Shaping a minibinder against a Lentibacillus DUF3889 protein

The starting design is a 65-residue minibinder that lays its strands across a helix of the target, a DUF3889 domain-containing protein from Lentibacillus, and runs one edge alongside a target strand.

Target: MNNVDSQFFEEHYRQQTINGQATWTEGGAVTKCGIPWSTNQYMTVAVGTNSLYQCGQMLKVRNPATSREILVTVVDETPGYSQNQINLHRKAFEALGVNLQQGIMNVKITPVHDFTQKKWGKYLMDIAKTAYPLYRVDEYNFIDKTQISPEQTKETYEYVLQSSQDRFTVQGAVLYNPKNDRVLSFNMSEK

Starting binder: MKETTLEVYLKKNKLKIIRKSPEGKIEFVREVDLDDSGSSIKLDKNESYFETKDGRIKIIAEQID

The predicted pose of the binder on its target:
Amino acid sequence: MNNVDSQFFEEHYRQQTINGQATWTEGGAVTKCGIPWSTNQYMTVAVGTNSLYQCGQMLKVRNPATSREILVTVVDETPGYSQNQINLHRKAFEALGVNLQQGIMNVKITPVHDFTQKKWGKYLMDIAKTAYPLYRVDEYNFIDKTQISPEQTKETYEYVLQSSQDRFTVQGAVLYNPKNDRVLSFNMSEK
Amino acid sequence: MKETTLEVYLKKNKLKIIRKSPEGKIEFVREVDLDDSGSSIKLDKNESYFETKDGRIKIIAEQID
């Protein structure tokens, strides 16, 4: 692996599914994030103090032993937990299909924004591929997602295009209404 | 005044993209099935541009029934 590849791996790694462990808690009245444990009928989680998962971020958590999965919101911290350790509210833990007496389960943890990247990243990629039909997409990168208003979210992607004779980068952005997935506009440009 | 055009059409769960020369001749057609995540996409009729180093490609996009 090259040094350039390690930088791309870090970005992709933050968005990848990881194997980890989940414990459970009853939570408390006060959370580090100011978001209550009761959010979304207790589909909530605490993460380690140095976790890359931010307050308010949603995680998909899957128990491979039961094939059950849930979406949880990060609301609190659990000191001493690593990136692959999470502390689910009791009700979220039970929803994954194990008895509380187990105290711990193996889980797969996936950040939620990967879901929208598959939709909008692919939309813009197909446009780029048609603009340059003799090129293949060699690299695909998520750059940014910004909510401008409740009805306007902007996502930005980069695509490295490759032919037998040429290689260049295209940046694309889509502006859409997240409430109904309506495309308001998009733009594309060579870098 | 005339330029290369991409016409982007969304019909149900299919995305059809047509590259046309400045004279209006079809140079390439790509048709893609959208998966479950993409099938929710709604597309208003709009114009935009793909900015290239040597100019631009006009993009016309719309949803059809």

Below, residues numbered up to 65 are the binder's, and those above 100 are the target's. The binder's Leu6, Val8, Leu15 and Ile17 cover the target helix from Tyr123 to Ala131, while Phe50 sits between helix and strands. All structures and outcomes here come from model predictions, and none from experiment. Each round tests mutations against the baseline, the best design so far.

1. Q: What does Phe28→Ile/Phe50→Ala do? A: It is expected to hurt, so the baseline stays. Ile28 still meets the target's Pro133. Phe50, however, nestled among Ala128, Ala131, Tyr132, Val170, Met188 and Ser189, and alanine only grazes Met188. Emptying this largely hydrophobic pocket is the likely cost.

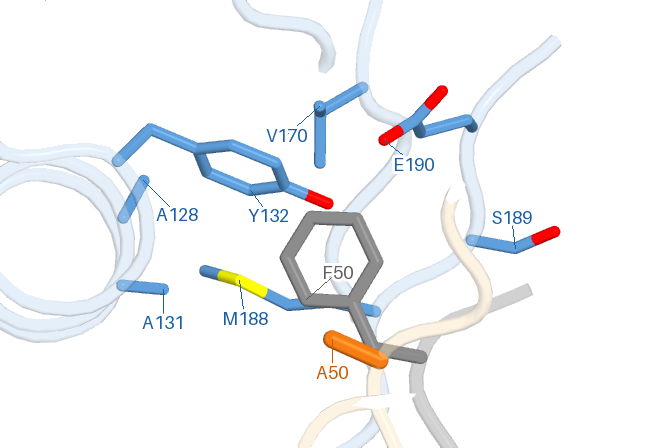
Binder Phe50→Ala, with the old side chain gray, the new one orange, and target residues including Tyr132, Val170 and Met188 blue. Dashes in these pictures mark polar contacts in a single prediction; some don't hold up in repeat predictions, and the text doesn't count them.

2. Q: How does Arg19→Asp/Glu51→Ser fare? A: This pair is expected to hurt badly and is dropped. Arg19 hydrogen-bonded to the backbone of Ala131 and lay against Pro133, while Glu51 paired its backbone with Met188 and Glu190. The variant cannot be placed reliably, so it is only a guess that the short aspartate misses arginine's partners.

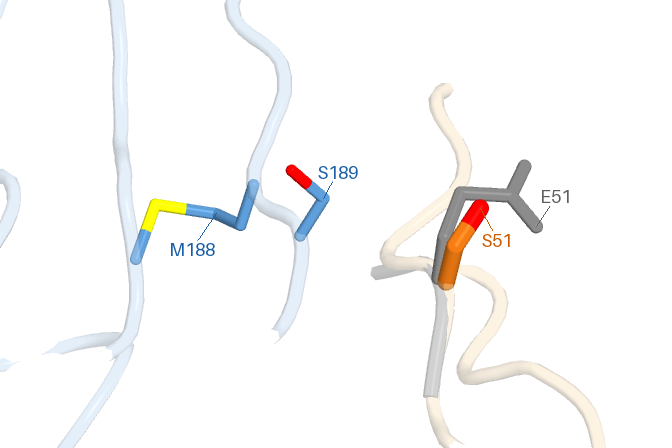
Binder Glu51→Ser, overlaid on the earlier pose, beside target Met188 and Ser189.

3. Q: What about Leu15→Ile/Phe50→Trp? A: The mutations are expected to hurt, and neither is kept. Leu15 rested on Tyr123, and Phe50 filled the pocket. Tryptophan may be too bulky there, but the new binding arrangement is too uncertain to tell.

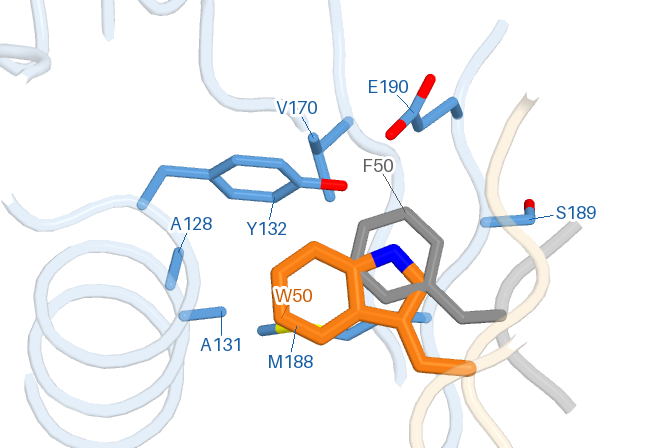
Binder Phe50→Trp among target Ala131, Tyr132, Val170 and Met188.

4. Q: What follows from Ser40→Tyr/Lys53→Tyr? A: These loop mutations are expected to hurt and are discarded. Ser40 hydrogen-bonded to Lys119 and Asp181, and Lys53 leaned on Glu190. Large rings may suit these charged surroundings poorly, though no dependable structure shows it.

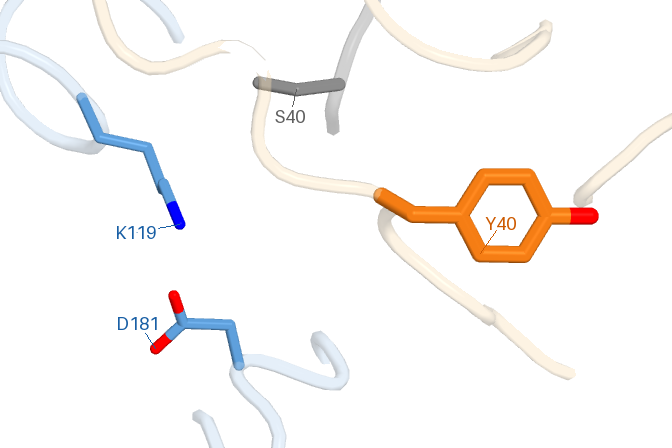
Binder Ser40→Tyr near target Lys119 and Asp181.

5. Q: How does Phe28→Tyr/Asp54→Phe compare? A: It is expected to help and becomes the baseline. Tyr28 keeps Pro133 and also reaches Thr130. Loop residue Asp54 had no lasting partner, whereas Phe54 lies against Tyr132 and Tyr135. Aromatic packing is a plausible benefit, but either mutation could be responsible.

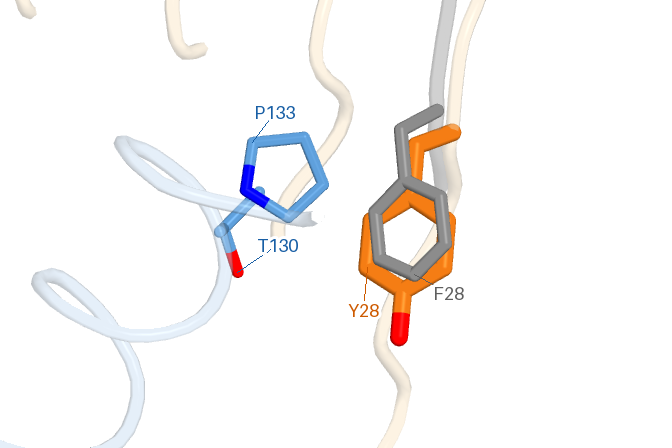
Binder Phe28→Tyr beside target Thr130 and Pro133.

6. Q: What comes of Val32→Ser/Ser37→Tyr? A: The pair is expected to hurt greatly, leaving the baseline in place. Val32 only brushed Asp126, while Ser37 touched Phe115 and hydrogen-bonded through its backbone to Lys119. Tyrosine might crowd this loop, although the variant's placement is unresolved.

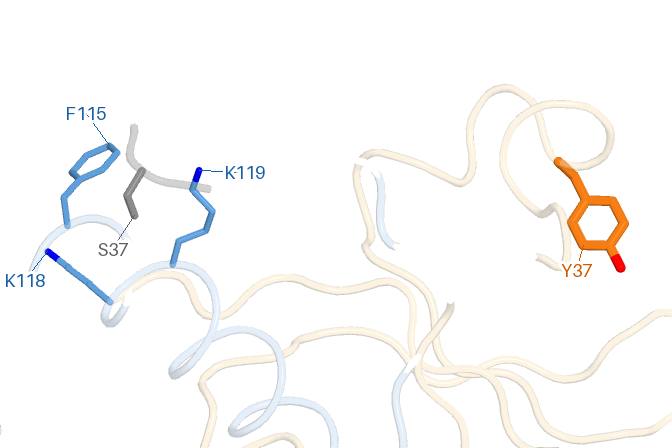
Binder Ser37→Tyr, overlaid on the earlier pose, near target Phe115, Lys118 and Lys119.

7. Q: And Leu6→Ala/Leu15→Phe? A: Together they are expected to hurt, so both leucines stay. Leu6 covered Thr130 and Ala131, and Leu15 met Tyr123. Neither replacement holds a stable contact, suggesting that shape matters along this helix as well as hydrophobicity.

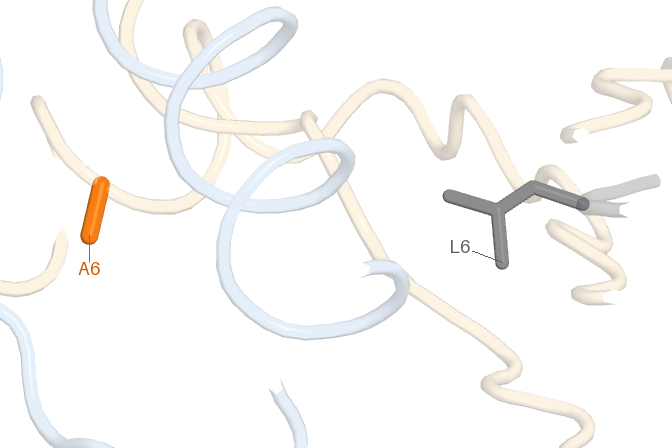
Binder Leu6→Ala, with the old binder overlaid on the new pose and no target residue near enough to draw.

8. Q: What does Gly38→Val/Lys42→Pro do? A: It is expected to hurt severely and is set aside. Val38 makes fuller contact with Lys119 than glycine did. Lys42 formed backbone hydrogen bonds with Asp181 and Val183, but proline, which lacks an amide hydrogen, keeps only the Val183 link. Ser40 also loses its hydrogen bonds, so the loop may be distorted.

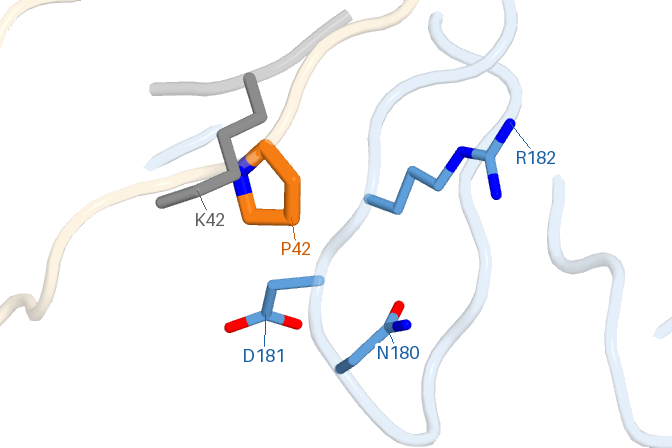
Binder Lys42→Pro alongside target Asn180, Asp181 and Arg182.

9. Q: How does Arg30→Tyr/Asn46→Val fare? A: This round is expected to help, and both mutations carry forward. Arg30 formed a salt bridge with Asp126 but sat near the positive Lys129. Tyr30 hydrogen-bonds to Asp126 without that repulsion. Val46 settles against Phe186, where asparagine merely skimmed the target strand. Charge relief and nonpolar packing may both contribute.

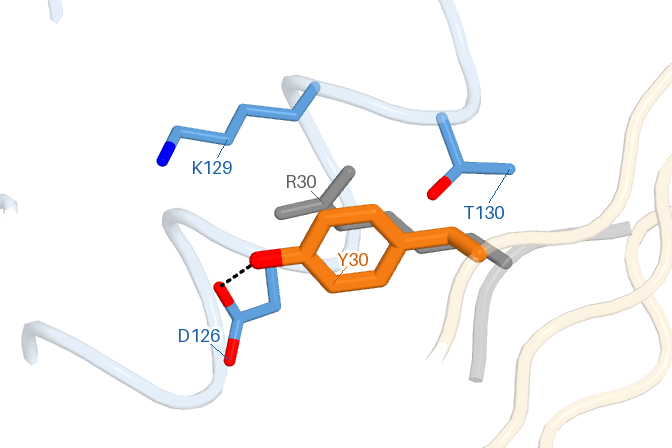
Binder Arg30→Tyr facing target Asp126, Lys129 and Thr130.

10. Q: What about Phe50→Tyr/Phe54→Asp? A: Little difference is expected, and the baseline stands. Tyr50 adds a hydrogen bond to Tyr132 but touches less of the pocket, while Asp54 gives up Tyr132 and Tyr135. The new bond may offset the lost packing, or Phe54 may matter less than its contacts suggest.

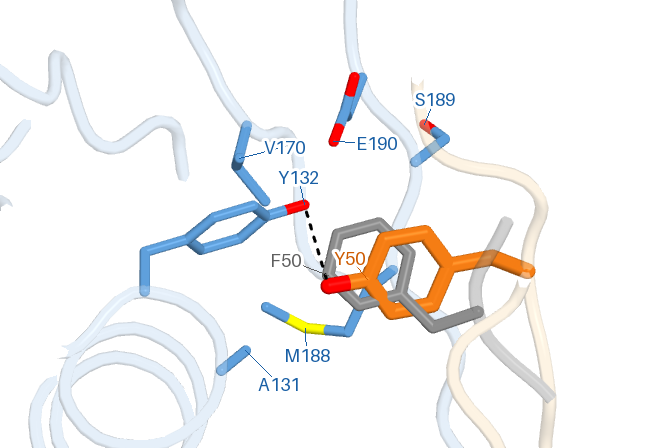
Binder Phe50→Tyr among target Tyr132, Val170 and Met188.

11. Q: What follows from Leu43→Phe/Asp44→Glu? A: The pair is expected to hurt and is not adopted. Phe43 keeps Val183 and adds Tyr123, and Glu44 preserves the salt bridge to Arg182. Only Lys42's packing against Asp181 disappears, so the contacts do not readily explain the result.

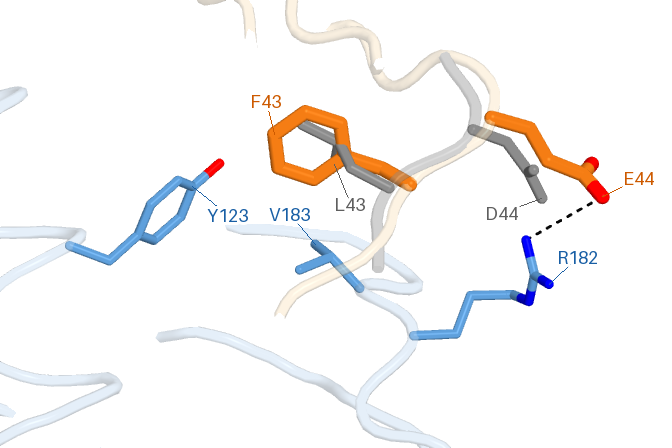
Binder Leu43→Phe/Asp44→Glu with target Tyr123, Arg182 and Val183.

12. Q: How does Ser40→Asp/Asp44→Tyr compare? A: It is expected to hurt a great deal, so the baseline holds. Position 40 trades hydrogen bonds with Lys119 and Asp181 for a negative charge beside the negative Asp181. Tyr44 touches Arg182 but cannot replace the salt bridge. Both mutations probably worsen the charge match.

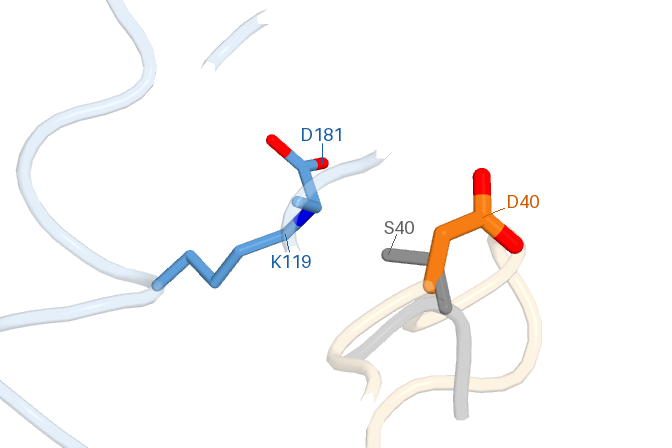
Binder Ser40→Asp near target Lys119 and Asp181.

13. Q: What comes of Leu34→Phe/Ala61→Leu? A: These mutations are expected to help and join the baseline. Position 34 has no lasting target contact before or after. Leu61 keeps Phe186 and extends to Val183, plausibly filling hydrophobic space that alanine left open. Elsewhere Val8 and Leu10 gain helix contacts while Asp35 and Ser40 lose polar ones, so the benefit may involve a broader shift.

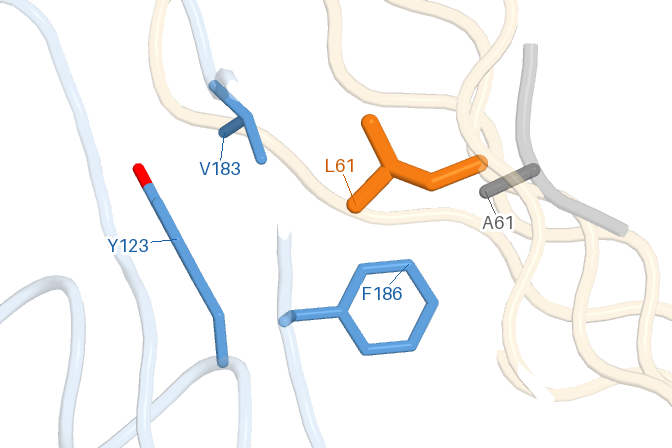
Binder Ala61→Leu with target Tyr123, Val183 and Phe186.

14. Q: What does Ile17→Val/Phe50→Tyr do? A: The combination is expected to hurt sharply and is dropped. Ile17 spanned Asp126, Ile127 and Thr130, whereas valine reaches only Thr130. Tyr50 again exchanges some packing for a hydrogen bond to Tyr132. Its tolerance in round 10 casts suspicion on Val17, though the baseline and partner mutation differ.

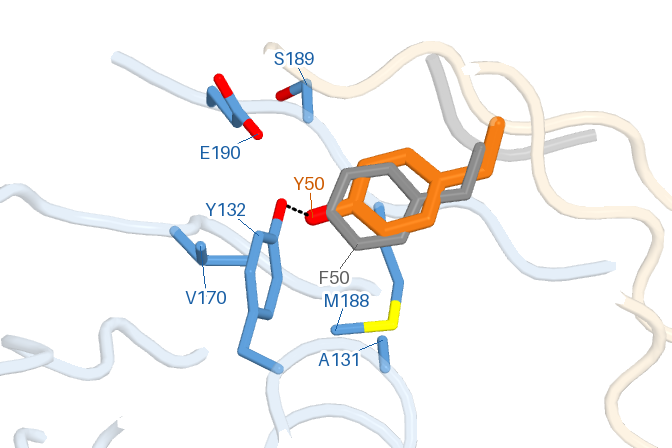
Binder Phe50→Tyr beside target Ala131, Tyr132, Met188 and Ser189.

15. Q: How does Asn13→Glu/Phe54→Ile fare? A: It is expected to hurt, and neither mutation is kept. Glu13 retains a backbone hydrogen bond to Tyr123 but loses asparagine's side-chain bonds to Lys119 and Tyr123. Ile54 leaves Tyr132 and Tyr135, and neighbouring Lys53 loses packing against Phe168 and Glu190. Either loop could account for the decline.

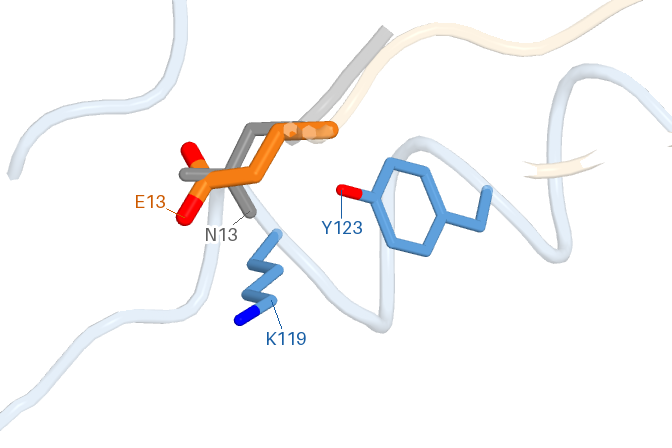
Binder Asn13→Glu near target Lys119 and Tyr123.

The best design overall comes from round 13 and carries Phe28→Tyr/Arg30→Tyr/Leu34→Phe/Asn46→Val/Asp54→Phe/Ala61→Leu. Together these are expected to help greatly relative to the start, and the interface is modelled with confidence.

Final binder: MKETTLEVYLKKNKLKIIRKSPEGKIEYVYEVDFDDSGSSIKLDKVESYFETKFGRIKIILEQID

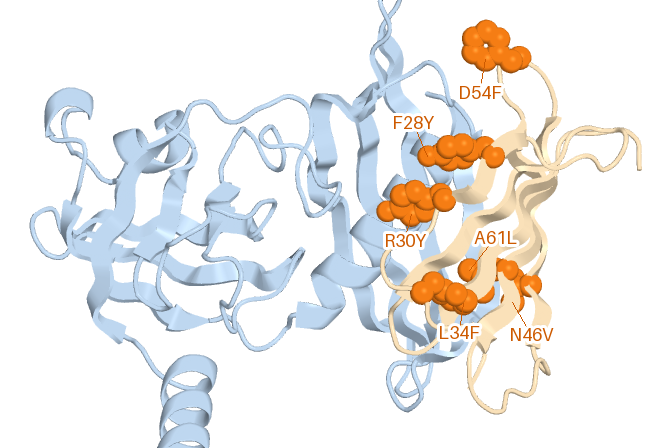
The final complex, with the target pale blue, the binder pale orange and side chains that differ from the start as orange spheres.

What does this target want? Because mutations came in pairs, preferences at single positions are inferences. The predictions favor aliphatic binder residues over the target helix, notably Leu6, Leu15 and Ile17, and phenylalanine at position 50 in the pocket between Tyr132 and Met188. They also favor nonpolar Val46 and Leu61 against Val183 and Phe186, a neutral hydrogen-bond donor at position 30 facing Asp126 and, less certainly, an aromatic ring at 54. Around this core, they favor keeping the polar links of Asn13, Arg19 and Asp44.

The predictions disfavor emptying or overfilling the pocket, shortening the side chains that cover the helix, placing negative charge beside the target's Asp181, and putting tyrosine at binder positions 37 or 40 or proline at 42.